Designing an antibody Fv against an archaeal deaminase domain

A lysine in a loop near the target's N terminus is the most distinctive residue of this site: aromatic rings from both antibody chains lie against it while an aspartate pairs with its charge. The target is an archaeal CMP/dCMP-type deaminase domain-containing protein, and the binder is an Fv. All structures and binding changes described here are computed predictions rather than experimental observations.

Target sequence: MKLLKLTEEDKKLIDAARNIITQNKIQNNKISCTVGAALISGNKTYKGINLQIETSAPTSICAEMAAIAQMVSSGAKMIRIIVAVRANSKTRWDVFQPCGACRHIISQFGNPWVIISRTGKARLSELYPMPVK

Starting Fv, numbered sequentially along each chain: VH: DVQLQESGPSLVKPSQTLSLTCSVTGDSVARGFWSWIRKFPGNRLEYMGFVSVGGQAVYNPSLKSRISITRDTSKNQYYLDLNSVTTEDTATYYCANDELEYWGQGTLVTVSA VL: DIVLTQSPATLSVTPGNSVSLSCRASQSVLDDLHWYQQKSHESPRLLIKYADELESGIPSRFSGSGSGTDFTLSINSVETEDFGMYFCQQDFSYPYTFGGGTKLEIK

Structure prediction before any mutation:
């Protein structure tokens, strides 16, 4: 796997993903929003938060999908860099690698850098080498 | 339970090449990023550079072309070569993992005629 | 390069008292600022990562705060084992840099 060290731009994107979680105002036991995502398309940043629907997992939305939907709704079509984080406090967070479904969806918008840890990133094709076409 | 240990000569003459080895146990040098740091007399720390998973290295510009960081994944080791040393390169040299969580014990290298 | 300025250079304290150590960055490093302790003849030991995240195995009397350019390491009720050098380190922008250190010594 080809792994690159994070740049300043990447670290700013992680910060954006963390901050979307802290802006969440939903307070109930039926919806959980503990994963934030951020992506860059061109020079613009798009953000999303997950919606885990406790009564119906198939209706839940991952944070990456939410961020991608915002990107597409604004007319942008290619992801350059994407990250997701799970957080329950400022000191209890980590980079959240995309699941298989999210890897497939991300692949529809290029071969972006995916931040996979606090220190490293890889091309989506390293994570999803044999996509369904 | 990652452990790092530096080895190499403690005395190097000016103009020679300083060569150090870091032996890693509890993790694989083939993954992540692996660093060299040095501490000068007077407690000044300098980040020297790292080698990445692909074997490519990134160096502190202050060291320019004098520095080379390489690895041998079959021995689970990585290396520091510093060319054309002067007495100003006298320092304690440390190897460390990616997030500088785990450090070797450090090895003092004195550059003296 | 991002310069990290630590103050004071030396801090004398009686065990049981609390202290605060300052680190100031020449430009914003967000929260990519980490704190290390180094005792004589030992390797640096990571105390705090990402400004305020206590490293596993570090006593809870240590805490960190700040973001951007101004950071503080606090030691609540200093113990005799806490004396030594303290360094801040940034990994926001390459080359990564360390502060000049603060020596914590017994009064």
């Amino acid at each position: 796997m080809k792994l690159l060290k994070l740049t300043e731009e990447d670290k700013k994107l992680i910060d954006a993903a963390r901050n979307i979680i802290t802006q969440n105002k939903i307070q109930n036991n039926k919806i959980s929003c503990t994963v934030g995502a951020a992506l860059i398309s061109g020079n613009k940043t798009y953000k999303g938060i997950n919606l885990q629907i406790e009564t119906s997992a198939p209706t839940s939305i991952c944070a990456e999908m939410a961020a991608i939907a915002q990107m597409v709704s604004s007319g942008a079509k290619m992801i350059r860099i994407i990250v997701a984080v799970r957080a329950n406090s400022k000191t209890r967070w980590d980079v959240f690698q995309p699941c298989g479904a999210c890897r497939h969806i991300i692949s529809q918008f290029g071969n972006p850098w995916v931040i996979i840890s606090r220190t490293g990133k890889a091309r989506l094709s390293e994570l999803y080498p044999m996509p369904v076409k | 339970d990652v452990q790092l240990q530096e080895s190499g000569p403690s005395l190097v003459k000016p103009s020679q090449t300083l060569s150090l080895t870091c032996s890693v146990t509890g993790d694989s040098v083939a993954r992540g990023f692996w660093s060299w740091i040095r501490k000068f007399p007077g407690n000044r720390l300098e980040y020297m550079g790292f080698v990445s998973v692909g074997g490519q290295a990134v160096y502190n510009p202050s060291l320019k072309s004098r520095i080379s960081i390489t690895r041998d994944t079959s021995k689970n080791q990585y290396y520091l070569d510093l060319n054309s040393v002067t007495t100003e390169d006298t320092a304690t040299y440390y190897c460390a993992n990616d997030e500088l969580e785990y450090w070797g014990q450090g090895t003092l290298v004195t550059v003296s005629a | 390069d991002i310069v990290l300025t630590q103050s004071p250079a030396t801090l004398s304290v009686t065990p049981g008292n609390s202290v605060s150590l300052s680190c100031r960055a020449s430009q914003s490093v967000l929260d990519d600022l980490h704190w290390y302790q180094q005792k004589s003849h030992e390797s640096p030991r990571l105390l705090i990562k990402y400004a305020d995240e206590l490293e596993s195995g570090i006593p809870s009397r240590f805490s960190g705060s700040g973001s951007g350019t101004d950071f503080t390491l606090s030691i609540n009720s200093v113990e005799t084992e806490d004396f030594g050098m303290y360094f801040c380190q940034q990994d926001f922008s390459y080359p990564y840099t360390f502060g000049g250190g603060t020596k914590l010594e017994i009064k």

That lysine is target K5. The heavy chain covers its loop and the neighbouring target T119 and G120. The light chain lies along the target helix running from E8 to R18, and also reaches target K90, T91 and R118. Each trial modifies the best design so far, called the reference, and is compared with it.

Trial 1 makes the replacement heavy-chain D98R, and predicted binding is far weaker. This CDR-H3 aspartate forms the salt bridge with target K5 and a hydrogen bond to target T119. The variant cannot be placed reliably, but a long, positive side chain facing the lysine would plausibly turn attraction into repulsion.

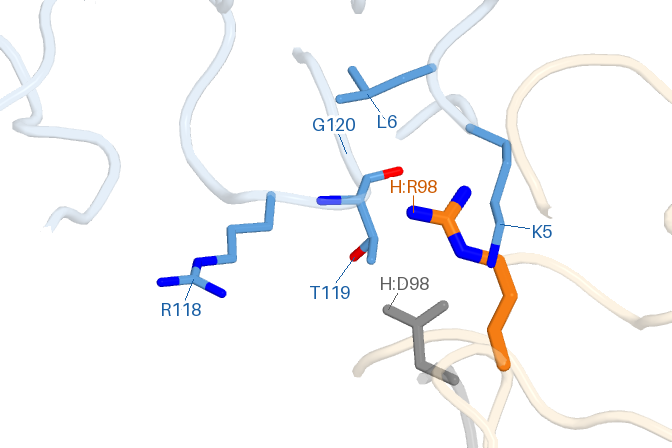
Heavy-chain D98R overlaid on the reference pose, with the old side chain gray, the new one orange, and target K5, R118 and T119 among the residues in blue. Here and below, any dashes link polar atoms that lie close in one sampled model; the text counts only contacts that most of the models share.

Trial 2 pairs heavy-chain V53I with light-chain L30I and gives much weaker predicted binding. In the reference, the CDR-H2 valine rests on target L3, and the CDR-L1 leucine on target K12 and D15. Both replacements are conservative, and without a dependable new pose the contacts do not explain so large a loss.

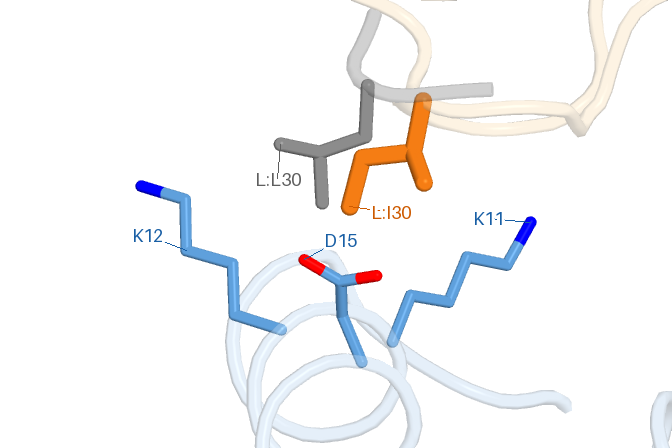
Light-chain L30I beside target K11, K12 and D15.

With heavy-chain V53W and light-chain S93K in trial 3, predicted binding is again far weaker. The valine touches target L3, while the CDR-L3 serine hydrogen-bonds to target E8. Lysine might seem a natural partner for that glutamate, yet no convincing complex emerges. Either larger side chain could be hard to accommodate.

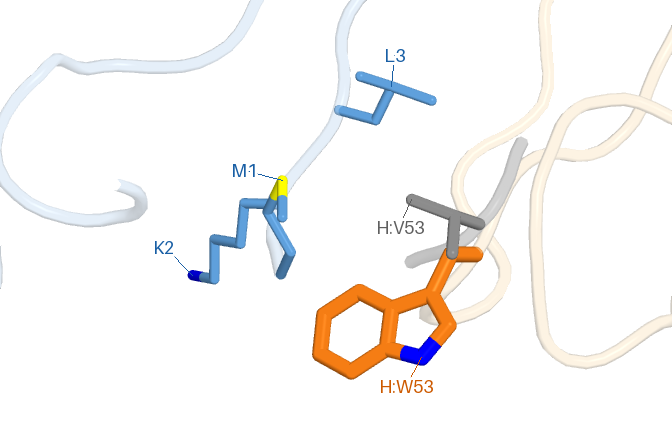
Heavy-chain V53W with target M1, K2 and L3.

Trial 4 combines heavy-chain E99D and light-chain S93N, leaving predicted binding much weaker. The first shortens a CDR-H3 side chain that leans on target T119; the second exchanges the hydroxyl bonded to target E8 for an amide. Reach and geometry may matter at either position, but the new contacts are uncertain.

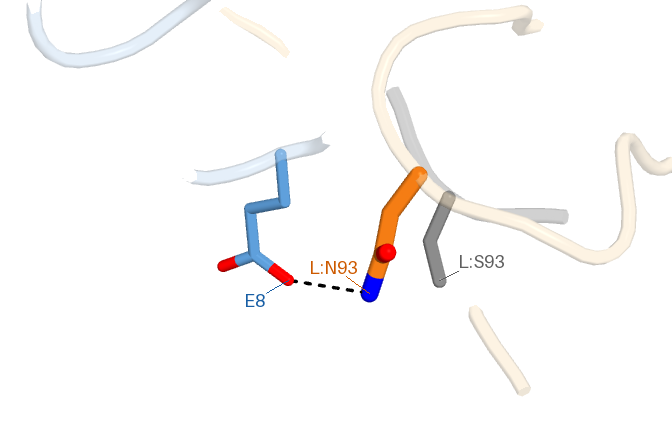
Light-chain S93N next to target E8.

In trial 5, light-chain D32Y and Y50P together make predicted binding far weaker. The CDR-L1 aspartate forms a salt bridge with target K11, and the CDR-L2 tyrosine lies against target R118. The pair removes a charge from one loop and puts a backbone-constraining proline into the other. The resulting pose is unreliable, and this trial cannot separate the effects.

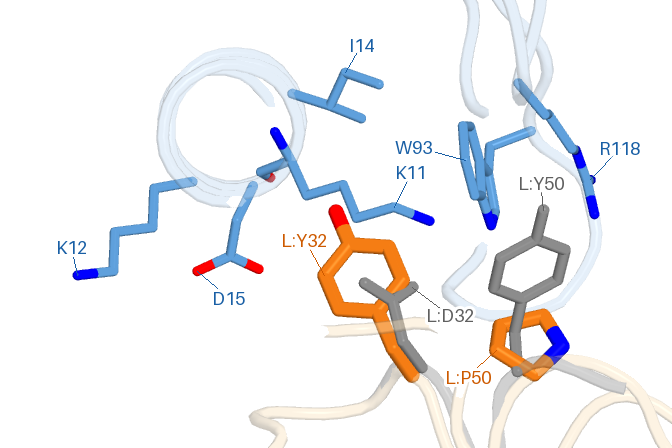
Light-chain D32Y and Y50P overlaid on the reference pose, near target K11, D15, W93 and R118.

Trial 6 introduces heavy-chain V53D and Q56E, and predicted binding is stronger. The aspartate keeps the valine's contact with target L3 and adds a hydrogen bond to its backbone. The glutamate forms a salt bridge with target K2, where the glutamine had no consistent partner. Acidic groups seem to suit this lysine-bearing loop, though either replacement could account for the gain. Both enter the reference.

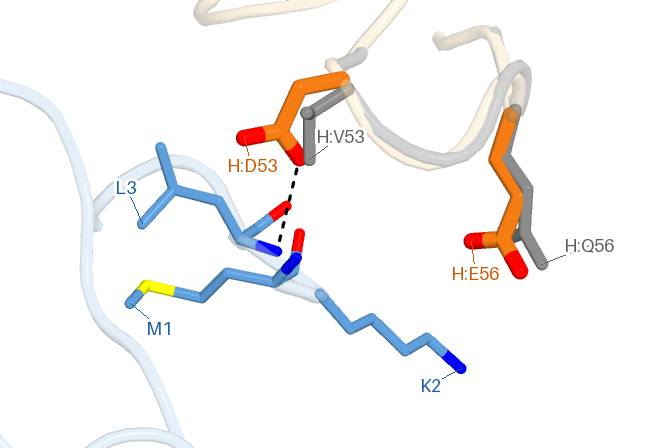
Heavy-chain V53D and Q56E with target M1, K2 and L3.

Light-chain D52S and Y94F, in trial 7, also yield stronger predicted binding. Light-chain D52, paired with target K90 in the starting design, by now only rests against target T91, and serine merely grazes that threonine. Neither ring at light-chain position 94 holds a lasting target contact. The contacts leave the gain unexplained, and both replacements are carried forward.

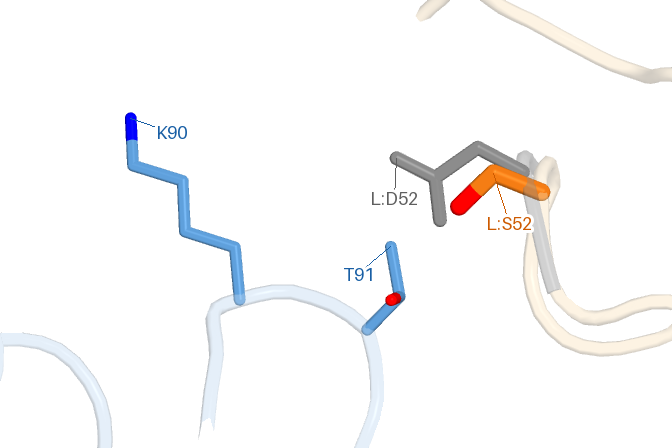
Light-chain D52S beside target K90 and T91.

Trial 8 tests light-chain Y50F alone: predicted binding is weaker. The tyrosine in this reference touches target W93 and R118, whereas phenylalanine keeps only the arginine. A new salt bridge between light-chain E53 and target R92 does not make up the difference. The hydroxyl probably helps the side chain reach the tryptophan, and tyrosine stays.

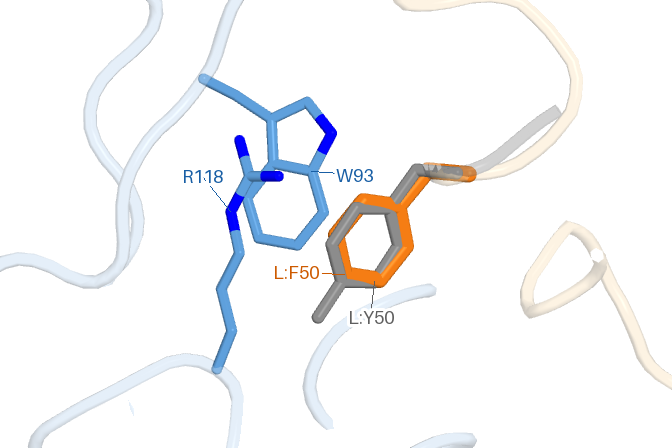
Light-chain Y50F with target W93 and R118.

Heavy-chain F33Q, in trial 9, makes predicted binding much weaker. This CDR-H1 phenylalanine spans target L3, L4, K5 and G120, joining separate loops of the site. Where the variant would sit is unclear, but a flexible, polar glutamine is probably a poor substitute for that broad nonpolar face.

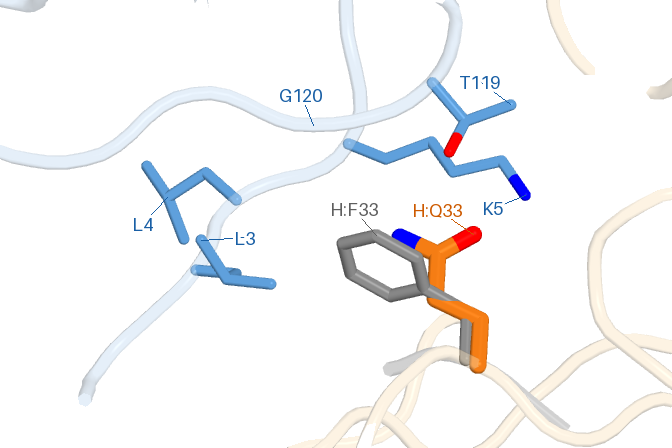
Heavy-chain F33Q overlaid on the reference pose, with target L3, L4, K5 and G120.

Trial 10 brings together heavy-chain F33V and light-chain L30A, and predicted binding comes out far weaker. Both remove bulk, one from the target's N-terminal loop and the other from beside target K12 and D15, and no trustworthy pose results. This fits a need for the phenylalanine ring, although the shortened leucine may share the blame.

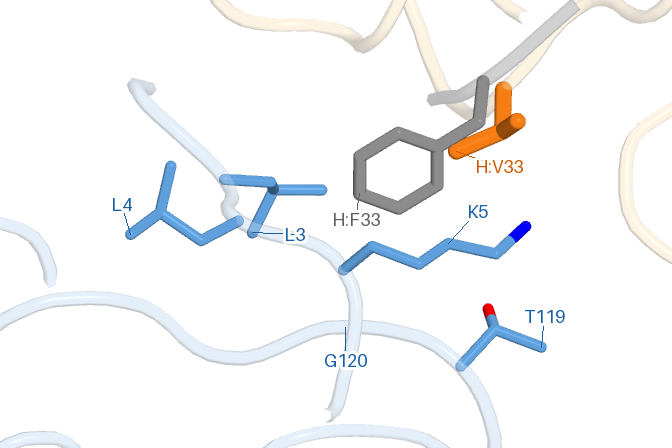
Heavy-chain F33V overlaid on the reference pose, near target L3, L4, K5 and G120.

Trial 11 makes light-chain D32Y on its own, and predicted binding is stronger. Tyrosine stays against target K11 but gives up the aspartate's salt bridge. Light-chain D91 also loses its salt bridge to that lysine, while light-chain F92 gains a backbone hydrogen bond to it. An aromatic face along the lysine, with backbone bonding nearby, apparently serves better than the charge pairs. The replacement joins the reference. It also points suspicion at the proline in trial 5, though the surrounding design has changed since then.

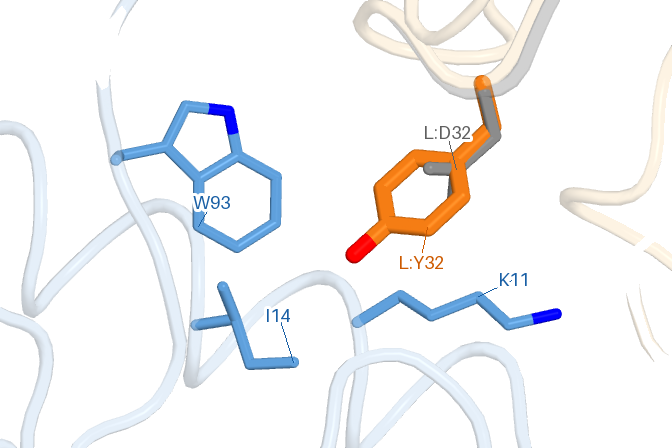
Light-chain D32Y with target K11, I14 and W93.

For light-chain F92Q with Y96L, in trial 12, predicted binding is far weaker. The phenylalanine lies across target E8, K11 and K12, and the tyrosine flanks target K5. Removing both CDR-L3 rings probably takes away useful packing surface, but the variant's placement is too doubtful to show how.

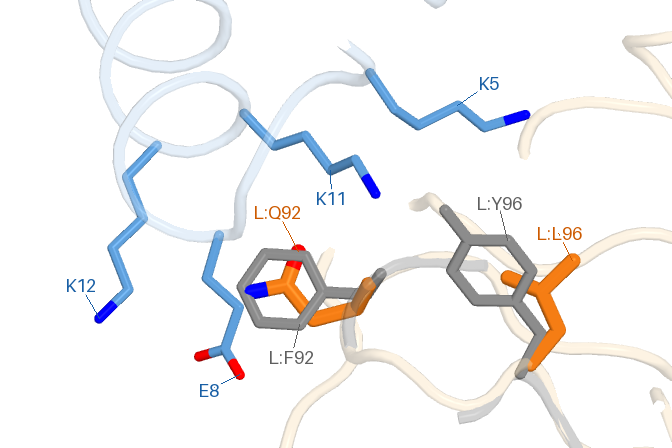
Light-chain F92Q and Y96L overlaid on the reference pose, with target K5, E8, K11 and K12.

Trial 13 combines heavy-chain F50L and light-chain Y96D, and predicted binding is essentially unchanged. Both original rings touch target K5; the leucine maintains contact, while the aspartate has no steady partner. Heavy-chain F33 picks up a contact with target T119, which may compensate. Neither replacement is kept. The tolerated loss of the tyrosine suggests that light-chain F92Q was the costlier part of trial 12, without proving it.

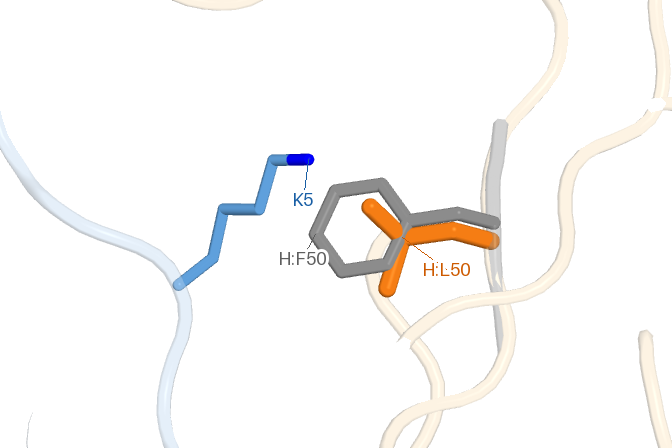
Heavy-chain F50L next to target K5.

Trial 14 makes heavy-chain D53L, with weaker predicted binding as the result. Leucine keeps the aspartate's contact with target L3 and also reaches target M1, so extra contact is no guarantee of improvement. A short, acidic side chain may suit this positively charged end of the target better. The hydrogen bond seen in trial 6 is already absent from the reference, so its loss is not an evident cause.

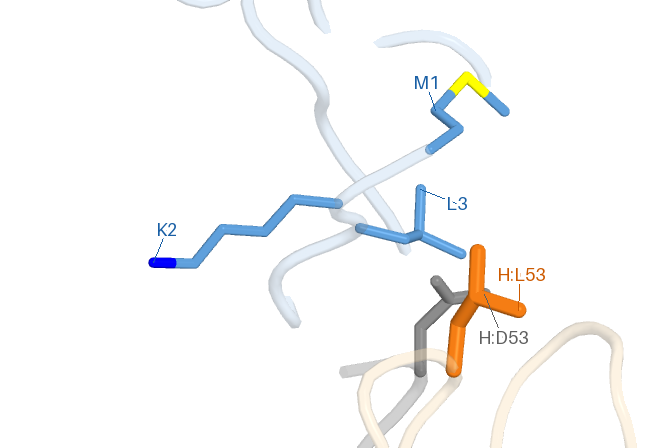
Heavy-chain D53L with target M1, K2 and L3.

The best design overall is the one from trial 11, with far stronger predicted binding than the start and a confidently modelled interface. It carries heavy-chain V53D and Q56E, and light-chain D32Y, D52S and Y94F.

Final Fv: VH: DVQLQESGPSLVKPSQTLSLTCSVTGDSVARGFWSWIRKFPGNRLEYMGFVSDGGEAVYNPSLKSRISITRDTSKNQYYLDLNSVTTEDTATYYCANDELEYWGQGTLVTVSA VL: DIVLTQSPATLSVTPGNSVSLSCRASQSVLDYLHWYQQKSHESPRLLIKYASELESGIPSRFSGSGSGTDFTLSINSVETEDFGMYFCQQDFSFPYTFGGGTKLEIK

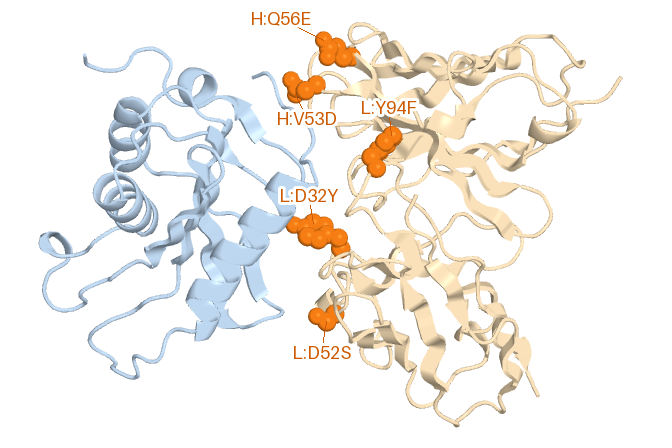
The whole final complex, with the target pale blue, the binder pale orange and the side chains that differ from the start as orange spheres.

The predictions favor aromatic faces against this basic site, supported by selected acids. On the heavy chain, that means F33 across the target's loops and D98 paired with target K5. Aspartate is preferred to leucine at heavy-chain position 53; its companion, heavy-chain E56, has a less certain role, as its salt bridge does not persist in the final model. On the light chain, the predictions favor Y32 against target K11, Y50 with its hydroxyl by target W93 and R118, and probably F92 along the helix.

Light-chain L30 and S93 and heavy-chain E99 are prudent to keep, although they were changed only in pairs. Light-chain D31 and E53 hold untested salt bridges to target R18 and R118, respectively. Heavy-chain F50 and light-chain Y96 appear more forgiving. The predictions argue against reversing the charge opposite target K5, stripping the ring from heavy-chain position 33, or assuming that every target lysine is best met by an acid.